# Substitutions in a minibinder against a Cof-type HAD-IIB hydrolase

The target is a Cof-type HAD-IIB family hydrolase from Sphingobacteriaceae.

Target sequence: MSHPKVQAVFFDIDGTLLGLKSKAIPDSTIEALAILKAKGVKIIVSTGRSYEHAQFLAPYGFDGFITFNGSYCVDSQGQPFFRHTIDADDIRILHNHLSTVDNFPVGVMTTEGAFISDITDDVTAIFELLKLEVPRPEPFTEALNNEVLQLNLFVDEDKESHIINHVLKNCESSRWCPVFIDVNARGISKKIGMEQFFARYGLSAGRTMAFGDGGNDIQMLRTAGVGVAMANAGDHVKAAADYVTGTTEEDGIWNALKRYEII

Starting binder sequence: MFIVQLVIAALEIIQEENPDATYAEYAERLKGLGLPGGMILEMAEENIEILARLMKDNPDSSAQEIFNDIVRAVVERVRRR

A model of the two together, with the target as the first chain:
């Protein structure tokens, strides 16, 4: 029985490839990526970001991108080959709800770009807080004409429960601030994205390695043959990993790859 | 939005590393964080001082609760315009 040779490495971006303090990819990580490429090891990005916000990594020669936490996968040529969008029936039911019951602002992330259905004080406040431009305003009916990857609903907790249970039945939500929720198709995870690349490159999960730091990385870390948590990860993320390395700035990626003799 | 998740993660790191720090020490750590997009440091120098006070004065509050209070304060400010 041969020692499992690592065929691919999956990397989260924020807090993993990009340091939280440095805003940069360390020189040690850049060198490690080049060595992996030279050895024929696939290098794949795995991120909650859109492809648009991840494609700055394309010059490093990544063999693919898992984006939107697994709902949108893109190959090395920038071509999408997998998407798992919100059910079109859920979108139609939400449209009817907005039109006849309760109209609130909705951010819509589509395969063709993002827009927002209404710009209220709550919308303005969150985008000002984050120093982000408010997405272009469009009527919610534009969502009926597009494949929708994610919604942002500007609703309080009372409305959230009703919407998820009775309107967007094939979705799940998460709330990280008081003014809106993220809504995704049920069951999306970075693991789903990994499986797309397993099929595309003929990879065995046991012959892969993954790096991450967030709760959305847990399934990816467990799925890889070697799951590596960054030192800045929370305890529950570290518990899901096989190894805890240093932070991004402490050359954590280089050190873990060296420890496992991948480079 | 993944950017807000980064802000929350940064707050948790500060709380875990030095829970007994003074206001000035929290403010210094917040200014030293190099978050993508320059969110906390660029958006809110005045909010850095407020955040440091909230973190120090509420040592039993989670990073999420503190962030939510900041969001509510910004919303109230916008509504008063």
């Amino acid at each position: 029985m041969s020692h499992p040779k690592v065929q691919a490495v999956f990397f989260d971006i924020d807090g993993t490839l990009l340091g939280l303090k440095s805003k940069a990819i360390p020189d040690s990580t850049i060198e490690a990526l080049a060595i992996l490429k030279a050895k024929g090891v696939k290098i794949i990005v795995s991120t909650g970001r859109s492809y648009e916000h991840a494609q700055f990594l394309a010059p490093y020669g990544f063999d693919g991108f898992i984006t939107f936490n697994g709902s949108y996968c893109v190959d090395s040529q920038g071509q999408p080959f997998f998407r798992h969008t919100i059910d079109a029936d859920d979108i139609r039911i939400l449209h009817n709800h907005l039109s006849t019951v309760d109209n609130f602002p909705v951010g819509v992330m589509t395969t063709e770009g993002a827009f927002i259905s209404d710009i209220t004080d709550d919308v303005t406040a969150i985008f000002e807080l984050l120093k982000l431009e408010v997405p272009r305003p469009e009527p919610f009916t534009e969502a009926l004409n597009n494949e929708v990857l994610q919604l942002n609903l500007f609703v309080d907790e009372d409305k959230e429960s009703h919407i998820i249970n009775h309107v967007l039945k094939n979705c799940e939500s998460s709330r990280w601030c008081p003014v809106f929720i993220d809504v995704n198709a049920r069951g999306i995870s970075k693991k789903i994205g990994m499986e797309q690349f397993f099929a595309r490159y003929g990879l065995s999960a046991g012959r892969t390695m993954a790096f991450g730091d967030g709760g959305n990385d847990i399934q990816m870390l467990r799925t890889a043959g070697v799951g590596v948590a960054m030192a800045n990860a929370g305890d529950h993320v570290k518990a899901a990993a096989d190894y805890v390395t240093g932070t991004t700035e402490e050359d954590g990626i280089w050190n873990a790859l060296k420890r496992y003799e991948i480079i | 939005m993944f950017i807000v998740q980064l802000v929350i993660a940064a707050l948790e790191i500060i709380q875990e590393e030095n829970p007994d720090a003074t206001y000035a020490e929290y403010a210094e750590r917040l200014k030293g964080l190099g978050l993508p997009g320059g969110m906390i440091l660029e958006m809110a120098e005045e909010n850095i001082e407020i955040l440091a006070r909230l973190m120090k004065d509420n040592p039993d509050s989670s990073a999420q609760e503190i962030f939510n209070d900041i969001v509510r304060a910004v919303v109230e400010r916008v509504r008063r315009r």

All structures and binding outcomes described here are computed predictions, not experimental measurements.

## Step 1: R79I

Binder Arg79, in helix 4, becomes a nonpolar isoleucine. The starting design has no reliable placement on the target, so its contacts are unknown. Upon R79I, the complex is predicted to form less readily. No structural cause can be assigned, and the starting sequence remains the working design.

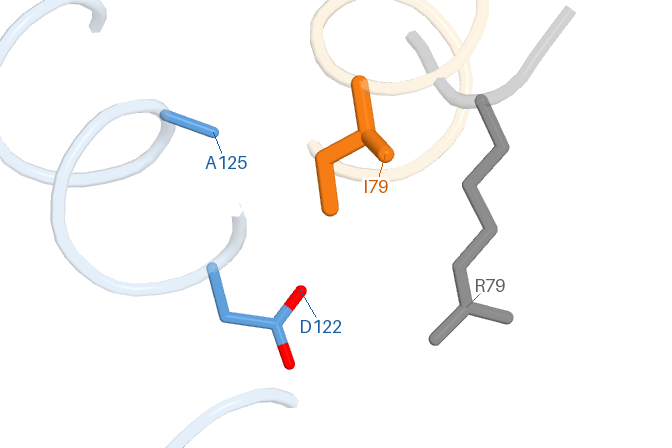
R79I near target Asp122 and Ala125, with the old binder overlaid on the new pose (old side chain gray, new orange, target blue). Each close-up shows one of several predicted models, with close polar atoms joined by dashes; a bond that most other predictions lack is treated as absent in the text.

## Step 2: M1Y+F2Y+V71I

Tyrosines replace the binder's first two residues, and Val71 in helix 4 gains a carbon. This variant's predicted affinity decreases relative to the working design. Its placement is uncertain, and the substitutions are dropped.

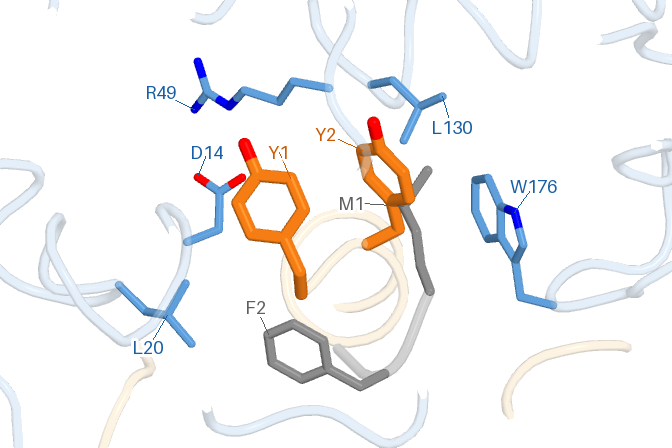
M1Y+F2Y near target Asp14, Leu20, Arg49, Leu130 and Trp176, old binder overlaid.

## Step 3: L35F+E42Q+F67N

Binder Leu35 in strand 1 turns aromatic, loop residue Glu42 loses its charge, and Phe67 in helix 4 becomes polar. When these are introduced, the modelled complex is weaker. Losing hydrophobic bulk at position 67 may contribute, though no dependable structure shows this.

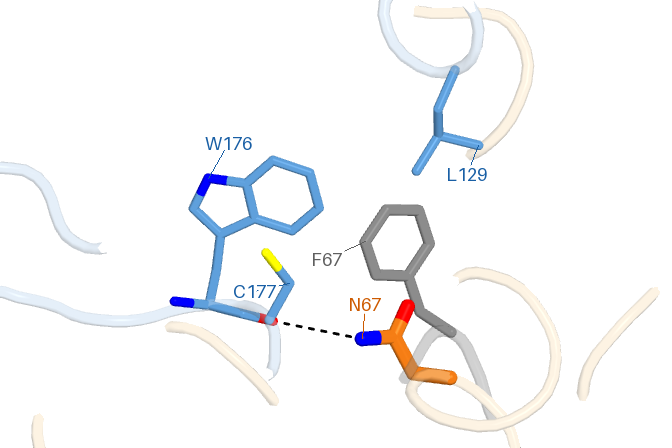
F67N near target Leu129, Trp176 and Cys177.

## Step 4: I8V+Q64Y+N68F

Binder Ile8 in helix 1 shortens, while two amides in helix 4 become aromatic. Upon these substitutions, the complex is expected to form less readily. The added rings bring no defined binding mode, and the working design stands.

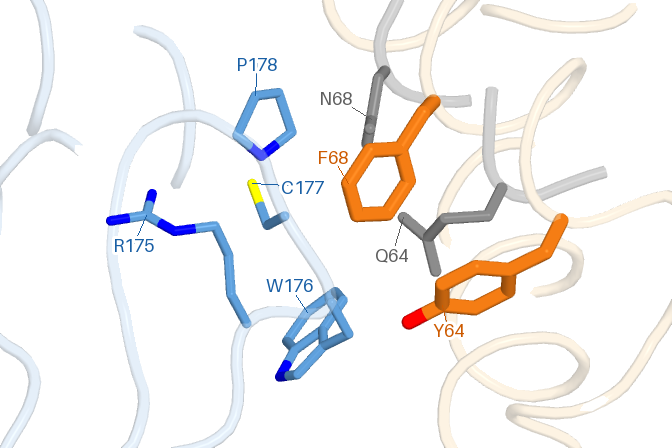
Q64Y+N68F near target Arg175, Trp176, Cys177 and Pro178.

## Step 5: L6F+I13M+E42L

Two hydrophobic residues of the binder's helix 1 change shape, and Glu42 becomes nonpolar. The variant's computed affinity roughly matches that of the working design. Its position stays unresolved, and it is not adopted.

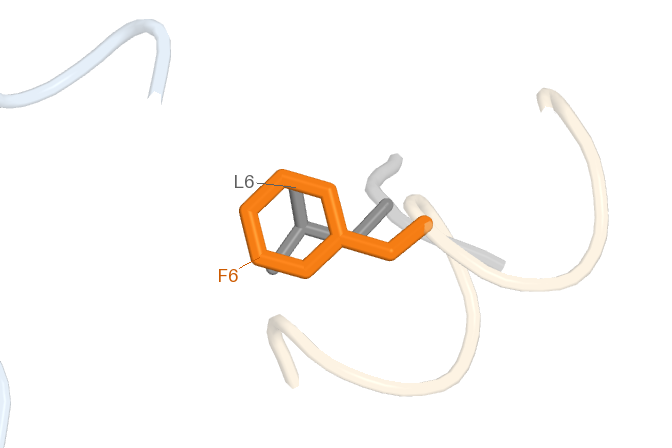
L6F, old binder overlaid, with no target residue close enough to draw.

## Step 6: L6I

Binder Leu6 alone changes, to its beta-branched isomer. When L6I is introduced, the predicted complex is essentially no different. Size and hydrophobicity are conserved, which may explain the indifference, and leucine stays.

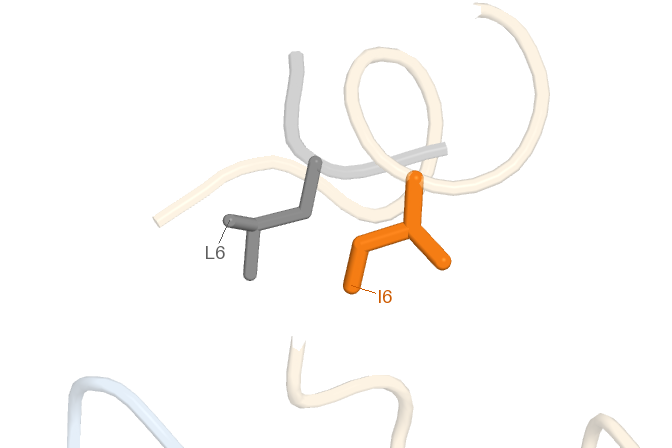
L6I, old binder overlaid, with no target residue in drawing range.

## Step 7: Q64M+V74F+R79K

In the binder's helix 4, Gln64 becomes nonpolar, Val74 grows a ring, and Arg79 becomes another cation. Upon these changes, the modelled complex forms less readily. Without trustworthy contacts the loss is unexplained, and the set is discarded.

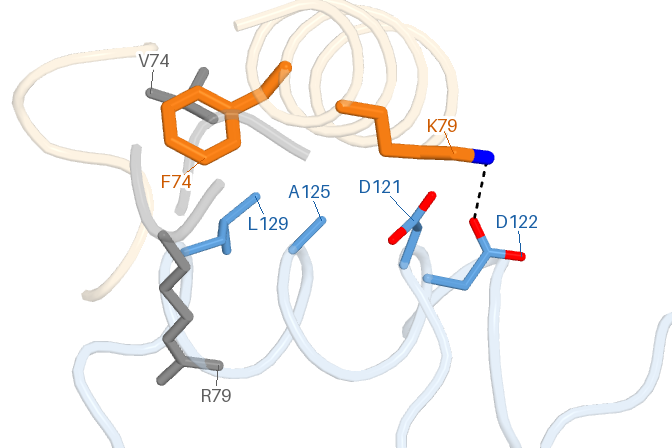
V74F+R79K near target Asp121, Asp122, Ala125 and Leu129, old binder overlaid.

## Step 8: L6G+F67V+V71H

Three hydrophobic residues in the binder's helices become smaller or more polar. Predicted affinity falls below that of the working design. Glycine tends to destabilize helices, so poorer folding is one possible cause.

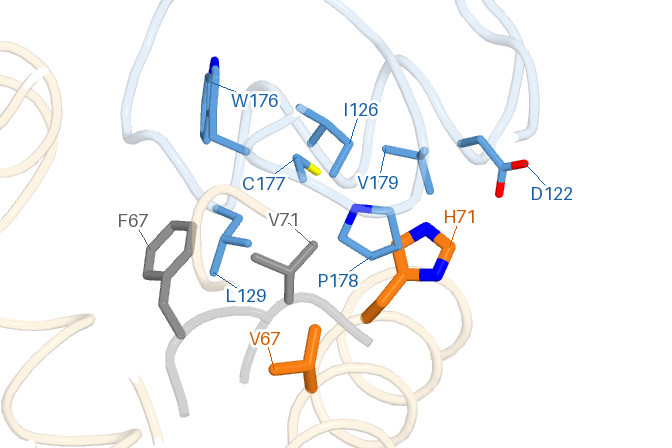
F67V+V71H near target Ile126, Leu129, Trp176, Cys177, Pro178 and Val179.

## Step 9: V4F+F67E+R81K

Binder Val4 in helix 1 enlarges, Phe67 turns acidic, and the terminal Arg81 becomes lysine. When these are introduced, the computed complex is weaker. Phe67 is again replaced in an unfavorable set, but its share cannot be separated.

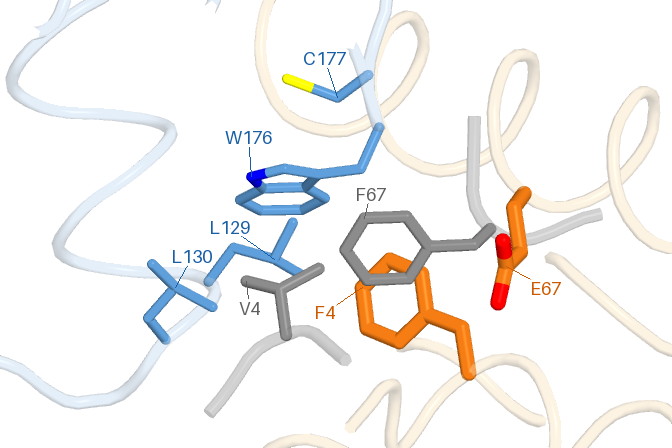
V4F+F67E near target Leu129, Leu130, Trp176 and Cys177.

## Step 10: N68L

Binder Asn68 in helix 4 trades its amide for a hydrocarbon of similar size. Upon N68L, the complex is predicted to form less readily. Together with step 4, this suggests that hydrophobic side chains suit the position poorly, and asparagine stays.

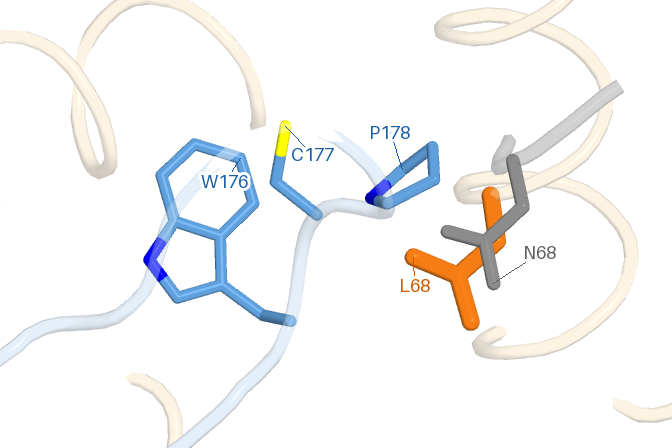
N68L near target Trp176, Cys177 and Pro178.

## Step 11: I3V+Q64E+F67N

Binder Ile3 in helix 1 shortens, Gln64 gains a negative charge, and Phe67 becomes asparagine. The variant's modelled affinity decreases. All four sets that replace Phe67 fare worse, hinting that its ring is useful, although none tests it alone.

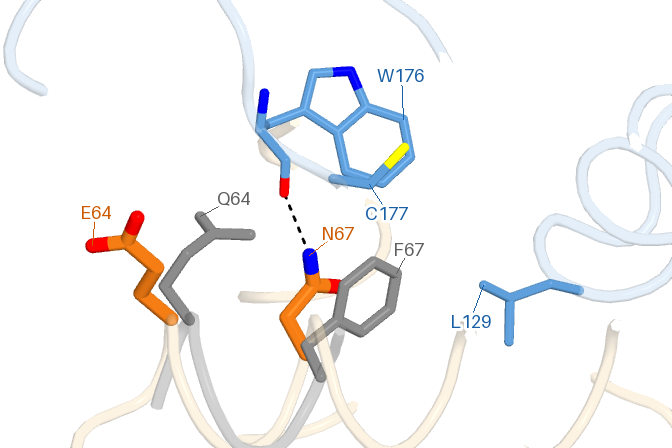
Q64E+F67N near target Leu129, Trp176 and Cys177.

## Step 12: E42V

The binder's loop residue Glu42 becomes a small, uncharged valine. When E42V is introduced, predicted binding is about the same. Val42 makes no consistent contact with the target, which fits the neutral result, and the working design is still the starting sequence.

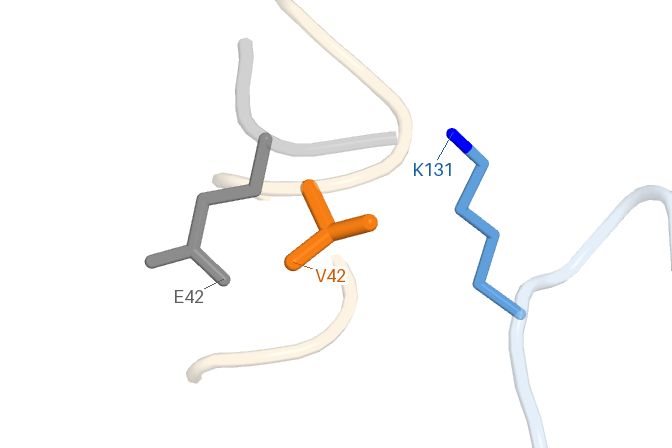
E42V near target Lys131.

## Step 13: F2Y+L6Y+I70L

Binder Phe2 and Leu6 in helix 1 become tyrosines, and Ile70 in helix 4 becomes leucine. None has assignable contacts beforehand. Upon these substitutions, the complex is predicted to form far more readily, and the variant becomes the working design.

Tyr2 rests against target Arg49 and His53. Tyr6 hydrogen-bonds to target Asp14 and touches Leu20 and Lys23, while binder Leu70 meets Leu129 on a target helix. Tyrosine's ring and hydroxyl plausibly suit the partly polar target loops, and leucine the hydrophobic helix face, but no single substitution can be credited.

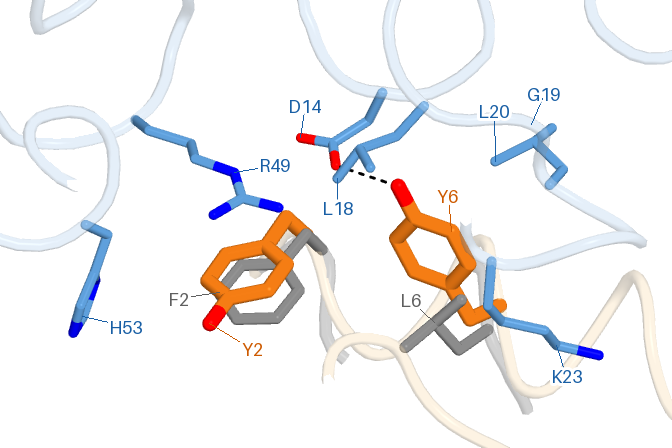
F2Y+L6Y near target Asp14, Leu20, Lys23, Arg49 and His53, old binder overlaid.

## Step 14: A44D

Binder Ala44, a loop residue with no persistent target contact, gains a carboxylate. Predicted affinity increases relative to the working design, and A44D is carried forward.

Asp44 forms a salt bridge with target Lys131, the likely source of the gain. Binder Met1 also exchanges target Leu132 for Ile126 and gains a backbone hydrogen bond to target Asp182. Binder Tyr6 loses its hold on target Asp14, suggesting that their hydrogen bond is dispensable.

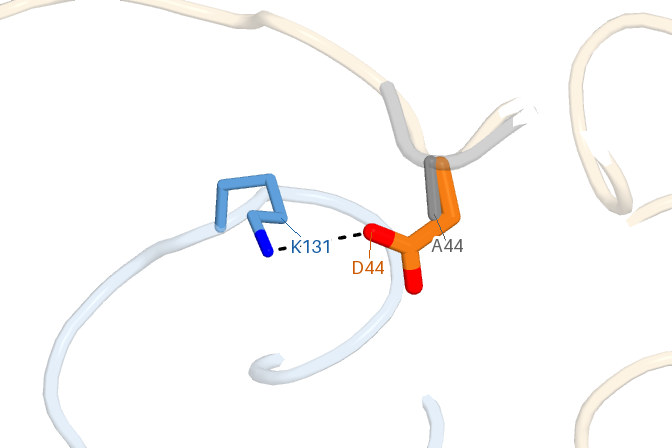
A44D near target Lys131, old binder overlaid.

## Step 15: I8V+L41Y+V75I

Before substitution, binder Ile8 touches target Trp176, Leu41 in strand 2 touches target Leu130, and Val75 in helix 4 touches target Ala125. When I8V+L41Y+V75I is introduced, the modelled complex is weaker, and the set is dropped.

The binder shifts, and the shorter Val8 has no lasting target contact. Tyr41 lies against target Leu129 and Lys131, hydrogen-bonding to the former's backbone, and Ile75 moves to target Asp122 and Val179. Binder Tyr6 regains target Asp14, while Met1 trades target Ile126, Phe127 and Phe180 for Trp176. The lost hydrophobic packing probably outweighs the new hydrogen bonds.

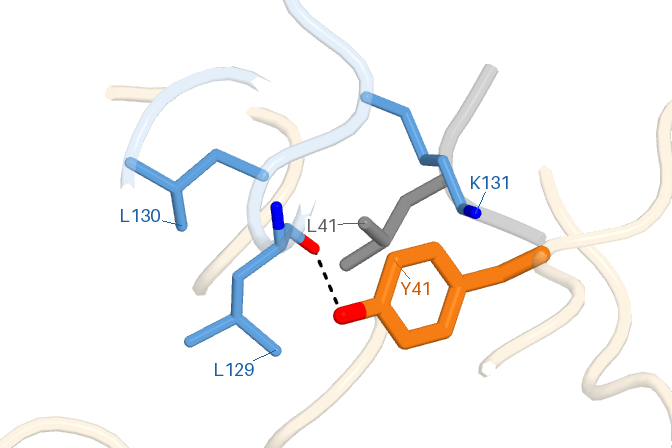
L41Y near target Leu129, Leu130 and Lys131.

## Step 16: Y6L+I13V+V78Q

Binder Tyr6, which touches target Leu20, reverts to leucine. Ile13, against target Leu20 and Lys21, shortens. Val78 in helix 4, against target Asp121, Thr124 and Ala125, becomes polar. Upon these substitutions, the complex is expected to form more readily, and all three are kept.

Leu6 now contacts target Asp14, while Val13 and Gln78 retain their predecessors' partners. Target Ile126 passes from binder Met1 to Val71. Binder Glu17 loses a salt bridge to target Lys21, and binder Gly32 a backbone hydrogen bond to target Lys23. Glutamine may better suit its largely polar surroundings, but the contacts do not clearly explain the gain.

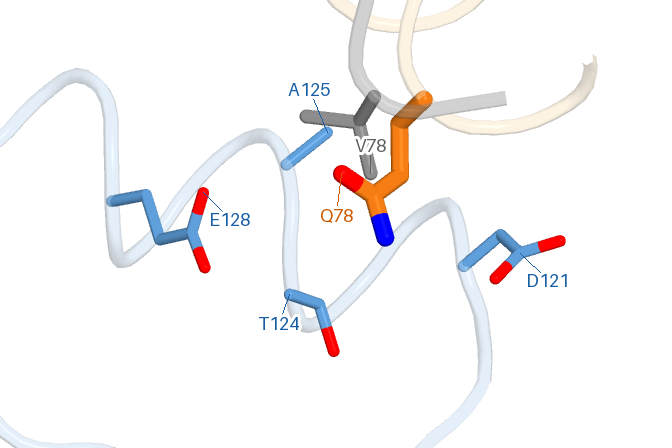
V78Q near target Asp121, Thr124, Ala125 and Glu128.

## Step 17: Y2Q+V4L+L35Y

In the working design, binder Tyr2 hydrogen-bonds to target Asp14 and lies against Gly48 and Arg49. Binder Val4 touches target Trp176, and Leu35 only grazes target Lys23. With Y2Q+V4L+L35Y, computed affinity decreases, and the set is not kept.

Gln2 retains target Gly48 and Arg49 but lacks the hydrogen bond. Leu4 reaches target Leu130, Trp176, Cys177 and Phe180, and Tyr35 meets target Leu20. The bonds from binder Glu17 and Gly32 return, while Val71 loses target Cys177. Removal of the Tyr2 ring and hydroxyl, or crowding by Leu4, may outweigh the added contacts.

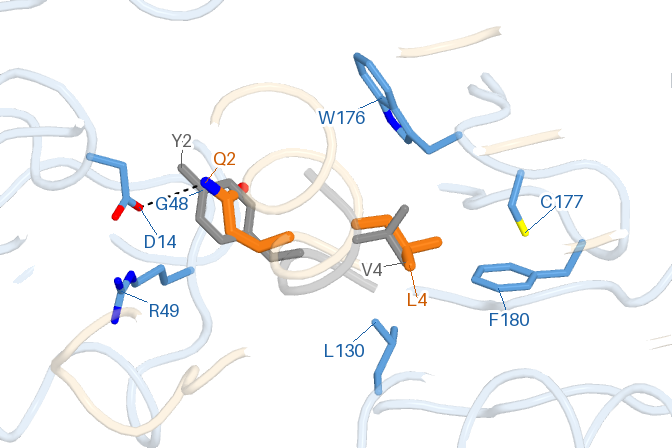
Y2Q+V4L near target Asp14, Gly48, Arg49, Leu130, Trp176, Cys177 and Phe180.

## Final design: F2Y+I13V+A44D+I70L+V78Q

The best design is the one from step 16. It is predicted to bind far better than the start, through a confidently modelled interface.

Final binder sequence: MYIVQLVIAALEVIQEENPDATYAEYAERLKGLGLPGGMILEMDEENIEILARLMKDNPDSSAQEIFNDLVRAVVERQRRR

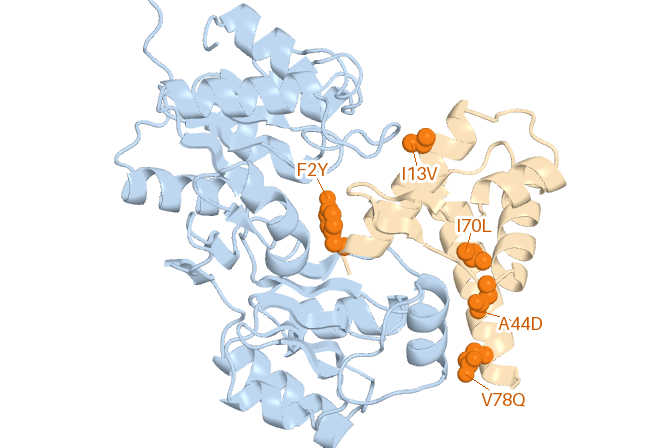
The final complex, with the target pale blue, the binder pale orange and side chains that differ from the start as orange spheres.

## What the predictions favor

At the binder's N-terminus, the predictions favor mostly hydrophobic side chains: Met1 against target Phe127 and Phe180, Ile3 against target Leu132, and Val4 and Ile8 against target Trp176. Position 2 appears to suit tyrosine, which lies along target Gly48 and Arg49 and hydrogen-bonds to Asp14. Binder position 6 does not need a ring.

Helix 4 supplies a second nonpolar face, with Phe67 on target Cys177, Leu70 and Val74 on target Leu129, and Val71 among target Ile126, Cys177, Pro178 and Val179. Polar residues border it: Gln64 bonds to the backbone of target Trp176, Asn68 touches target Pro178, Gln78 meets target Asp121 and Thr124, and Arg79 pairs with target Asp122. Elsewhere, binder Leu41 covers target Leu130, and an acidic residue at position 44, facing target Lys131, gives the only gain traced to a single substitution.

The predictions disfavor hydrophobic replacements for binder Asn68 and Arg79. Less certainly, since the evidence comes from combined substitutions, they also disfavor removing the rings at positions 2 and 67, shortening Ile8, and enlarging Val4 or Leu41.